User: The target is an alkyl sulfatase C-terminal domain-containing protein from Methanomicrobia.

Target sequence: MKITPGGFGAIDDHFVPFMPISDLLRIMAVRLNATKSLDKDMIVALSLTDMKNRAEPSDYSLHIRTGILEALPKEAETAEFTVATDSLVWKNLGLGKLDPHEAVEKGEVTITGGEPEAFYEFLGLFN

Starting nanobody, numbered sequentially: DVQLVESGGGLVQPGGSLRLSCAASESTFADQYNAWYRQGPGEQRELVAVIFFTDVKLYADSVKGRFTISRDNAKNMVYLLMSNLRPEDTAVYYCNRNDEDPWGQGTQVTVSS

The predicted pose of the binder on its target:
Amino acid sequence: MKITPGGFGAIDDHFVPFMPISDLLRIMAVRLNATKSLDKDMIVALSLTDMKNRAEPSDYSLHIRTGILEALPKEAETAEFTVATDSLVWKNLGLGKLDPHEAVEKGEVTITGGEPEAFYEFLGLFN
Amino acid sequence: DVQLVESGGGLVQPGGSLRLSCAASESTFADQYNAWYRQGPGEQRELVAVIFFTDVKLYADSVKGRFTISRDNAKNMVYLLMSNLRPEDTAVYYCNRNDEDPWGQGTQVTVSS
Repeated sequence: MKITPGGFGAIDDHFVPFMPISDLLRIMAVRLNATKSLDKDMIVALSLTDMKNRAEPSDYSLHIRTGILEALPKEAETAEFTVATDSLVWKNLGLGKLDPHEAVEKGEVTITGGEPEAFYEFLGLFN
Repeated sequence: DVQLVESGGGLVQPGGSLRLSCAASESTFADQYNAWYRQGPGEQRELVAVIFFTDVKLYADSVKGRFTISRDNAKNMVYLLMSNLRPEDTAVYYCNRNDEDPWGQGTQVTVSS
């Protein structure tokens, strides 16, 4: 017997600000759709604008290759584009709580080195 | 598919303690944040505690300092140690792992003199 997952809202919005980025990135790696991403080999640079302290990384290299996401806490040496946003916005995007189109339109996410459409396509690889 | 079974509930006097257990029926590839929820009579289910993959633990304000979430990954178990229980803690308690797991039957905790 298969039961539909509990879905959106398993993590109360009150707790999202306190979720570590490394936990969020692991959730995203698990949610990467293998079929949609099998033919991909791309690097996206993530810059978390509110995390400018030395205790936690503010920059990540997000490498998707053959259905696997590798997220490393370092500046990407090459990237198709850079996503700049604060960590709360990024977590809400990764948890599916925030529409990426709205986030870009409202200026909550800045895309450089590429077009917003590439960002939407990138996030569309995740379930 | 993973099924979760809650246990350890019961009737306890105010100030008492209980330890709830959450057992998973099978291993999964799902992310590993785990949470306890509760639903009191006529109320909506509310998040009580969460433990993230990094072992960061968060609690609802109403239970901070009284409840402790923990897990044993080798046994695929999650626990909720409840201390200094109050009548308002009376509820059915549920565990869940990320937003992909189905809800179990829960375990009733009743705090009454």

Expert: All structures and binding outcomes here are computational predictions, and none has been measured.

User: The first candidate is Asp99→Gly in the binder's CDR3. Asp99 packs against target Ala10 and forms a salt bridge with Arg31. Does the mutation compromise predicted binding?

Expert: No, it roughly matches the starting design, which stays. Glycine only grazes target Gly7 and Ala10, so the lost salt bridge seems to contribute little overall.

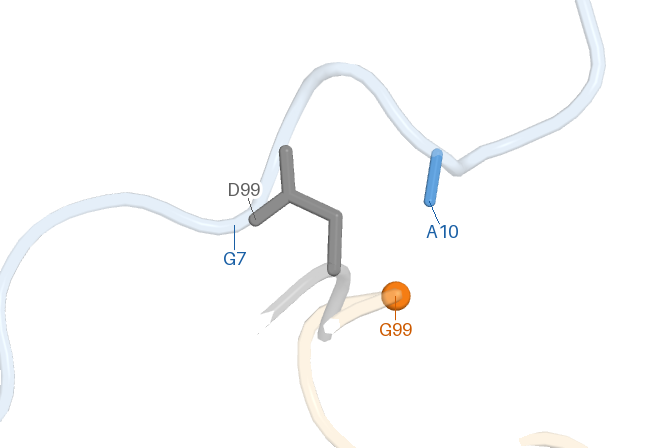
Asp99→Gly near target Gly7 and Ala10, with the old side chain gray, the new residue orange and target residues blue. Only one of the repeated predictions is pictured each time, with dashes for its possible hydrogen bonds; only those that persist from model to model count as bonds in the text.

User: Neighboring binder Asn98 has no steady target contact. Is Asn98→Asp expected to increase affinity?

Expert: No change is expected, so Asn98 stays. Aspartate gains a salt bridge with target Arg31, but the cost of shedding water may cancel that attraction.

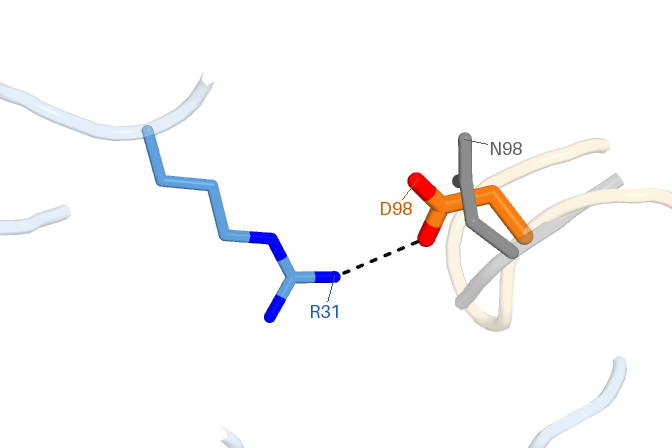
Asn98→Asp with target Arg31.

User: CDR2's Leu58 rests against target Phe15 and Phe18. Would Leu58→Ile be expected to raise or lower binding?

Expert: Neither, most likely, so Leu58 stays. Isoleucine reaches both rings, suggesting either hydrophobic shape serves. The pose shifts with a possibly even trade: binder Asp99 gains a hydrogen bond to target Ile11's backbone, while binder Tyr33 loses target Ile27.

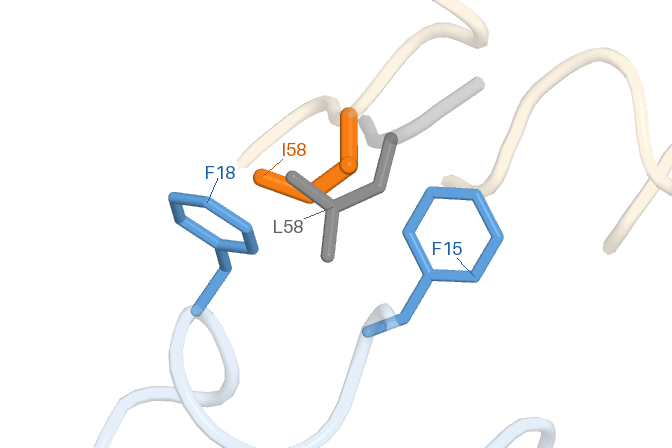
Leu58→Ile with target Phe15 and Phe18.

User: In CDR1, Gln32 has no steady contact, and Tyr33 touches target Ile11 and Ile27. With Gln32→Leu and Tyr33→Phe together, would the complex be more or less stable?

Expert: More stable, by prediction, making this the best design so far. Leu32 nestles against target Arg26, Ile27 and Val30, and Phe33 against Phe8 and Ile11. Less polar side chains plausibly suit this largely hydrophobic patch, though neither mutation can be credited alone.

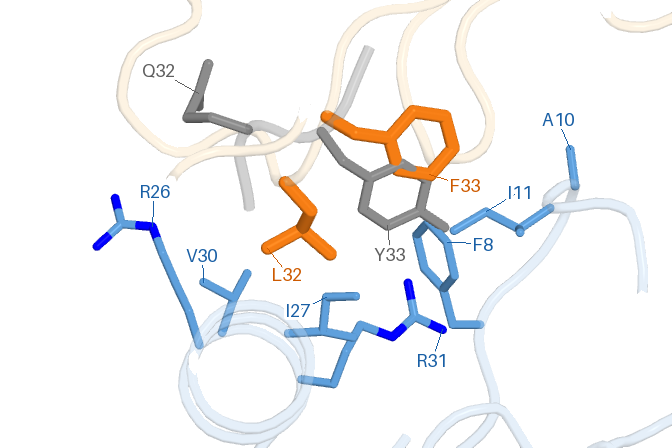
Gln32→Leu and Tyr33→Phe with target Phe8, Ile11, Arg26, Ile27 and Val30.

User: CDR2's Phe52 sits among target Ile11, Met19, Pro20 and Asp23. Does Phe52→Trp compromise binding relative to the best design so far?

Expert: Yes, predicted binding weakens, so Phe52 stays. No reliable pose emerges, so the new contacts are unknown. The larger ring may not fit.

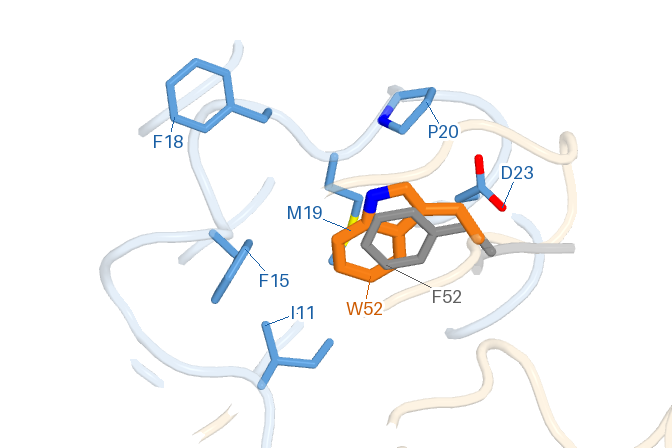
Phe52→Trp with target Ile11, Met19, Pro20 and Asp23.

User: With the new CDR1, binder Asp99 touches target Phe8 and still pairs with Arg31. Is Asp99→Gly expected to increase affinity here?

Expert: Yes, an increase is expected, and Gly99 is carried forward. It merely brushes target Ala10, so new contacts don't explain the gain. The same mutation was neutral earlier, which suggests its effect depends on the surrounding residues.

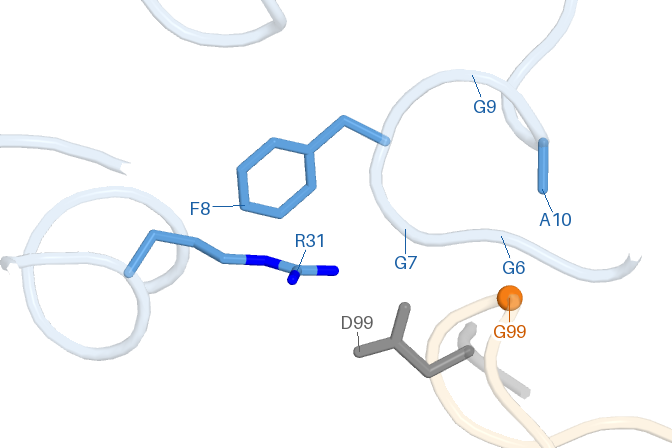
Asp99→Gly with target Phe8, Ala10 and Arg31.

User: CDR3's Asp101 makes no lasting contact with the target. Would Asp101→Lys be expected to raise or lower binding?

Expert: Raise it, most likely, and Lys101 joins the best design so far. Lysine makes no lasting contact either. Reversing the charge might help at longer range, since both chains carry a net negative charge, but that is conjecture.

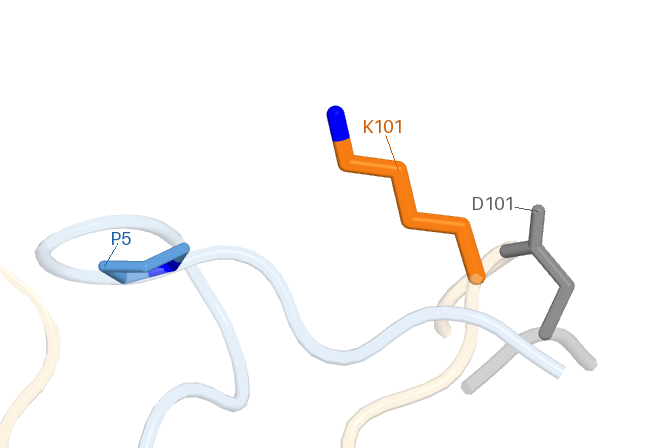
Asp101→Lys near target Pro5.

User: Binder Asn98 now grazes target Met1 and Ile3. If Asn98→Asp went in, would the complex be more or less stable?

Expert: About equally stable in the model, so it isn't adopted. Aspartate holds no steady contact this time, and the light touches it gives up apparently matter little.

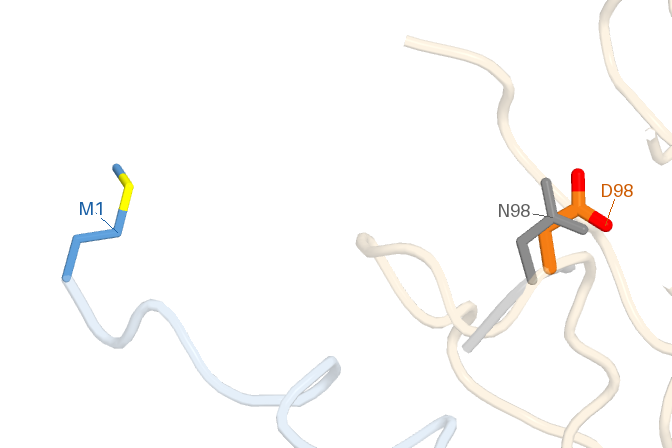
Asn98→Asp near target Met1.

User: Binder Leu32 lies against target Met1, Arg26, Ile27 and Val30. Does Leu32→Glu compromise binding?

Expert: Yes, the predicted loss is large, and Leu32 stays. Glutamate keeps none of those contacts and forms no steady salt bridge with target Arg26. A charged group probably suits this mostly nonpolar surface poorly.

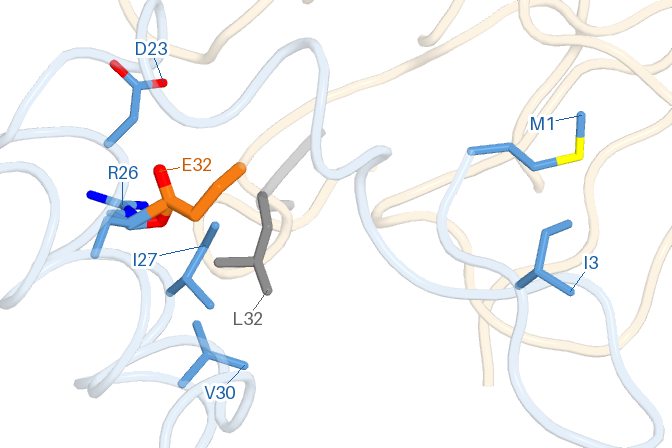
Leu32→Glu with target Met1, Arg26, Ile27 and Val30.

User: Starting from that same leucine and its four contacts, is Leu32→Phe expected to increase affinity?

Expert: No, a steep decrease is expected, so leucine remains. Phenylalanine packs only against target Val30. Hydrophobicity alone seems insufficient: a flat, rigid ring may not settle where branched leucine does.

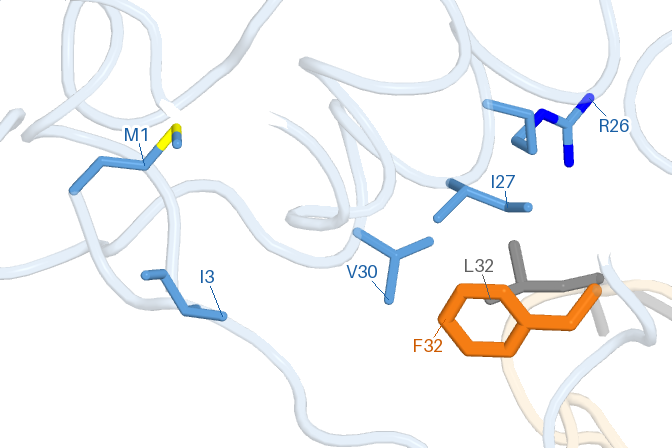
Leu32→Phe with target Met1, Arg26, Ile27 and Val30.

User: CDR2's Thr54 packs against target Asp23 and hydrogen-bonds to it through both backbone and side chain. Would Thr54→Ser be expected to raise or lower binding?

Expert: Raise it, most likely, so Ser54 is carried forward. Serine keeps both hydrogen bonds and loses the packing contact. Dropping the methyl group may let the hydroxyl sit more comfortably beside the carboxylate.

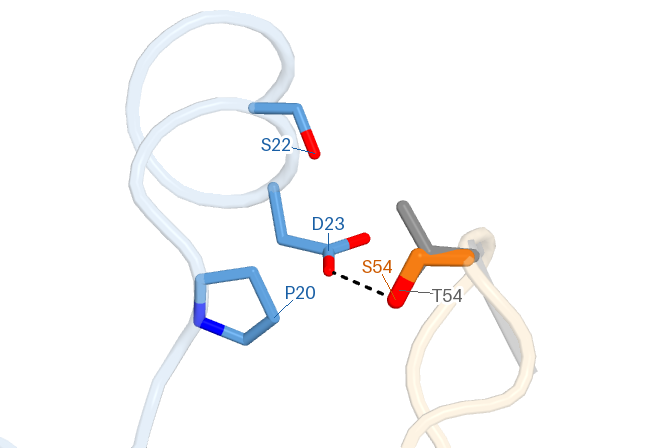
Thr54→Ser with target Pro20, Ser22 and Asp23.

User: In this design, binder Asn98 lightly touches target Gly7 and Phe8. Would Asn98→Asp make the complex more or less stable?

Expert: Predicted stability is about the same, and Asn98 remains. Aspartate again finds no steady partner. Across three backgrounds, this position appears indifferent to amide versus acid.

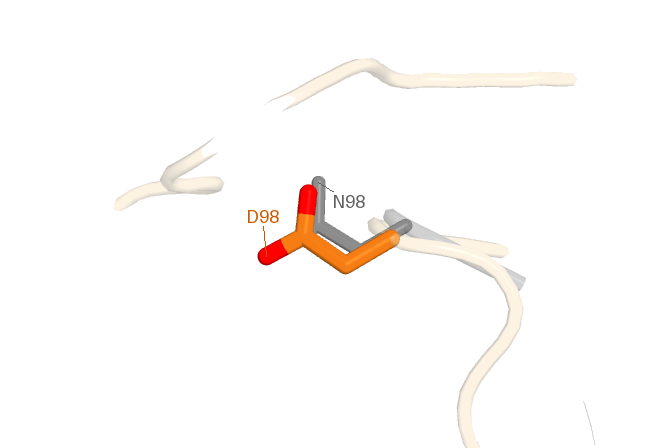
Asn98→Asp, with no target residue close enough to be drawn.

User: Binder Leu32 now contacts target Phe8, Arg26, Ile27 and Val30. Does Leu32→Phe compromise binding in this setting?

Expert: Yes, predicted binding falls sharply, and leucine is kept. The ring barely reaches target Val30, and binder framework residue Tyr37 loses its hydrogen bond to target Ala10's backbone. A poor fit here may disturb the wider interface.

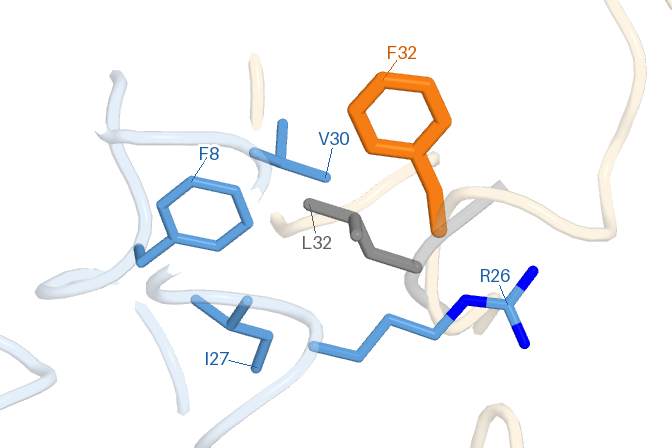
Leu32→Phe with target Phe8, Arg26, Ile27 and Val30.

User: CDR2's Phe53 leans on target Arg26, and its backbone hydrogen-bonds to target Asp23. Is Phe53→Val expected to increase affinity?

Expert: No, a large decrease is expected, so Phe53 stays. Valine still touches Arg26, but the pose shifts, the Asp23 bond disappears, and binder Asp31 loses its backbone hydrogen bond to Arg26. The broad ring may steady that arginine and the loops around it.

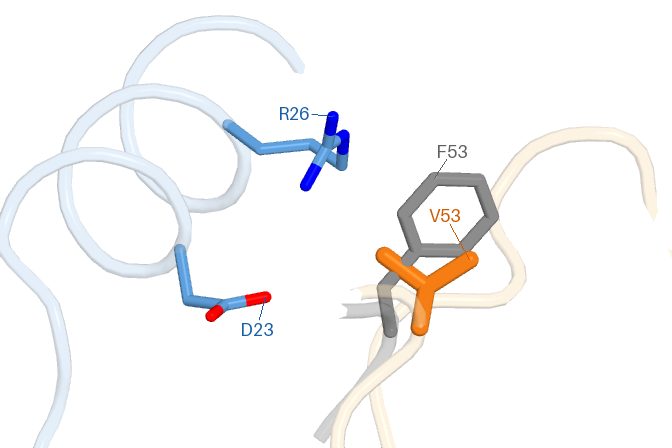
Phe53→Val with target Asp23 and Arg26.

User: CDR1's Asp31 makes that backbone bond to target Arg26, while Leu32 contacts target Phe8, Arg26, Ile27 and Val30. Would Asp31→His with Leu32→Met be expected to raise or lower binding?

Expert: Lower it greatly, most likely, so neither is kept. His31 has no steady contact, and Met32 retains only Phe8 and Ile27. Losing the hold on Arg26 and Val30 could explain the drop, but the two mutations' effects can't be separated.

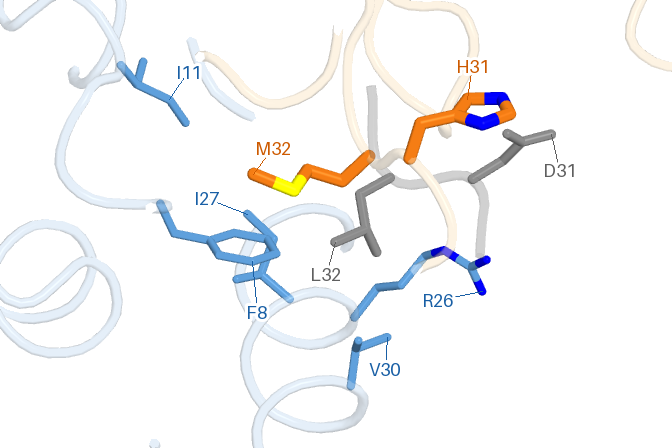
Asp31→His and Leu32→Met with target Phe8, Ile11, Arg26, Ile27 and Val30.

User: Binder Phe33 touches target Ile11, and binder Phe52 touches target Ile11, Met19, Pro20 and Asp23. With Phe33→Trp and Phe52→Met, would the complex be more or less stable?

Expert: Less stable, by prediction, so both phenylalanines stay. Trp33 keeps Ile11 and adds target Gly9, while Met52 loses Pro20 and keeps the rest. Losing the ring against proline may hurt, though tryptophan's bulk could also be responsible.

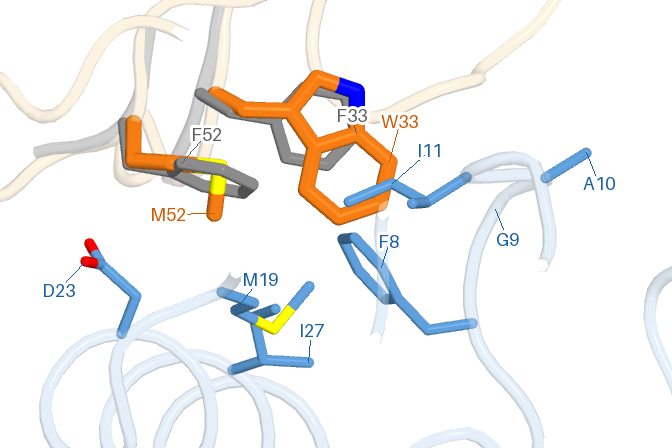
Phe33→Trp and Phe52→Met with target Gly9, Ile11, Met19 and Asp23.

User: Which design is best overall?

Expert: The one combining Gln32→Leu, Tyr33→Phe, Thr54→Ser, Asp99→Gly and Asp101→Lys. Its predicted binding is far better than the starting design's, with moderate confidence in the modelled interface.

Final sequence: DVQLVESGGGLVQPGGSLRLSCAASESTFADLFNAWYRQGPGEQRELVAVIFFSDVKLYADSVKGRFTISRDNAKNMVYLLMSNLRPEDTAVYYCNRNGEKPWGQGTQVTVSS

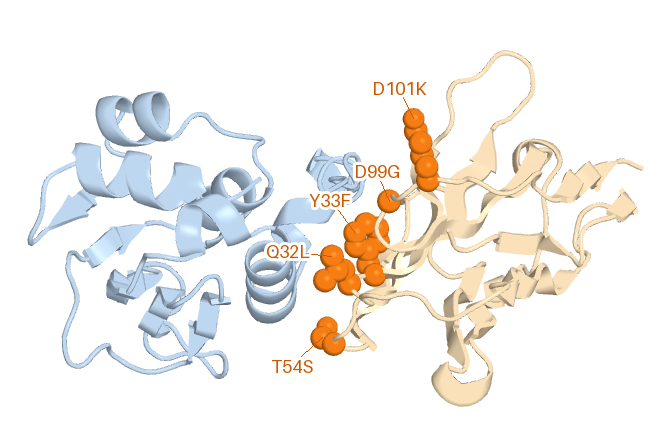
The whole final complex, with the target pale blue, the binder pale orange and side chains that differ from the start as orange spheres.

User: What does this target want from a binder?

Expert: The predictions favor closely fitted hydrophobic side chains in CDR1 and CDR2. Binder Leu32 covers target Phe8, Arg26, Ile27 and Val30, with Phe33 beside it on target Ile11. Binder Phe52 sits among target Ile11, Met19, Pro20 and Asp23, and Phe53 lies against target Arg26. Either leucine or isoleucine at binder position 58 suits target Phe15 and Phe18.

Hydrogen bonds complete the modelled interface. Target Asp23 takes them from the backbone of binder residues 53 and 54 and from a small hydroxyl side chain at 54, preferably serine. Binder Asp31's backbone bonds to target Arg26, and binder Tyr37 to target Ala10's backbone. In CDR3, the predictions favor Gly99, given the new CDR1, and Lys101, although neither makes a firm contact.

They argue against glutamate or phenylalanine at binder position 32, tryptophan at 52, valine at 53, and the pairs His31 with Met32 and Trp33 with Met52. A salt bridge to target Arg31 brings no predicted advantage in these candidates.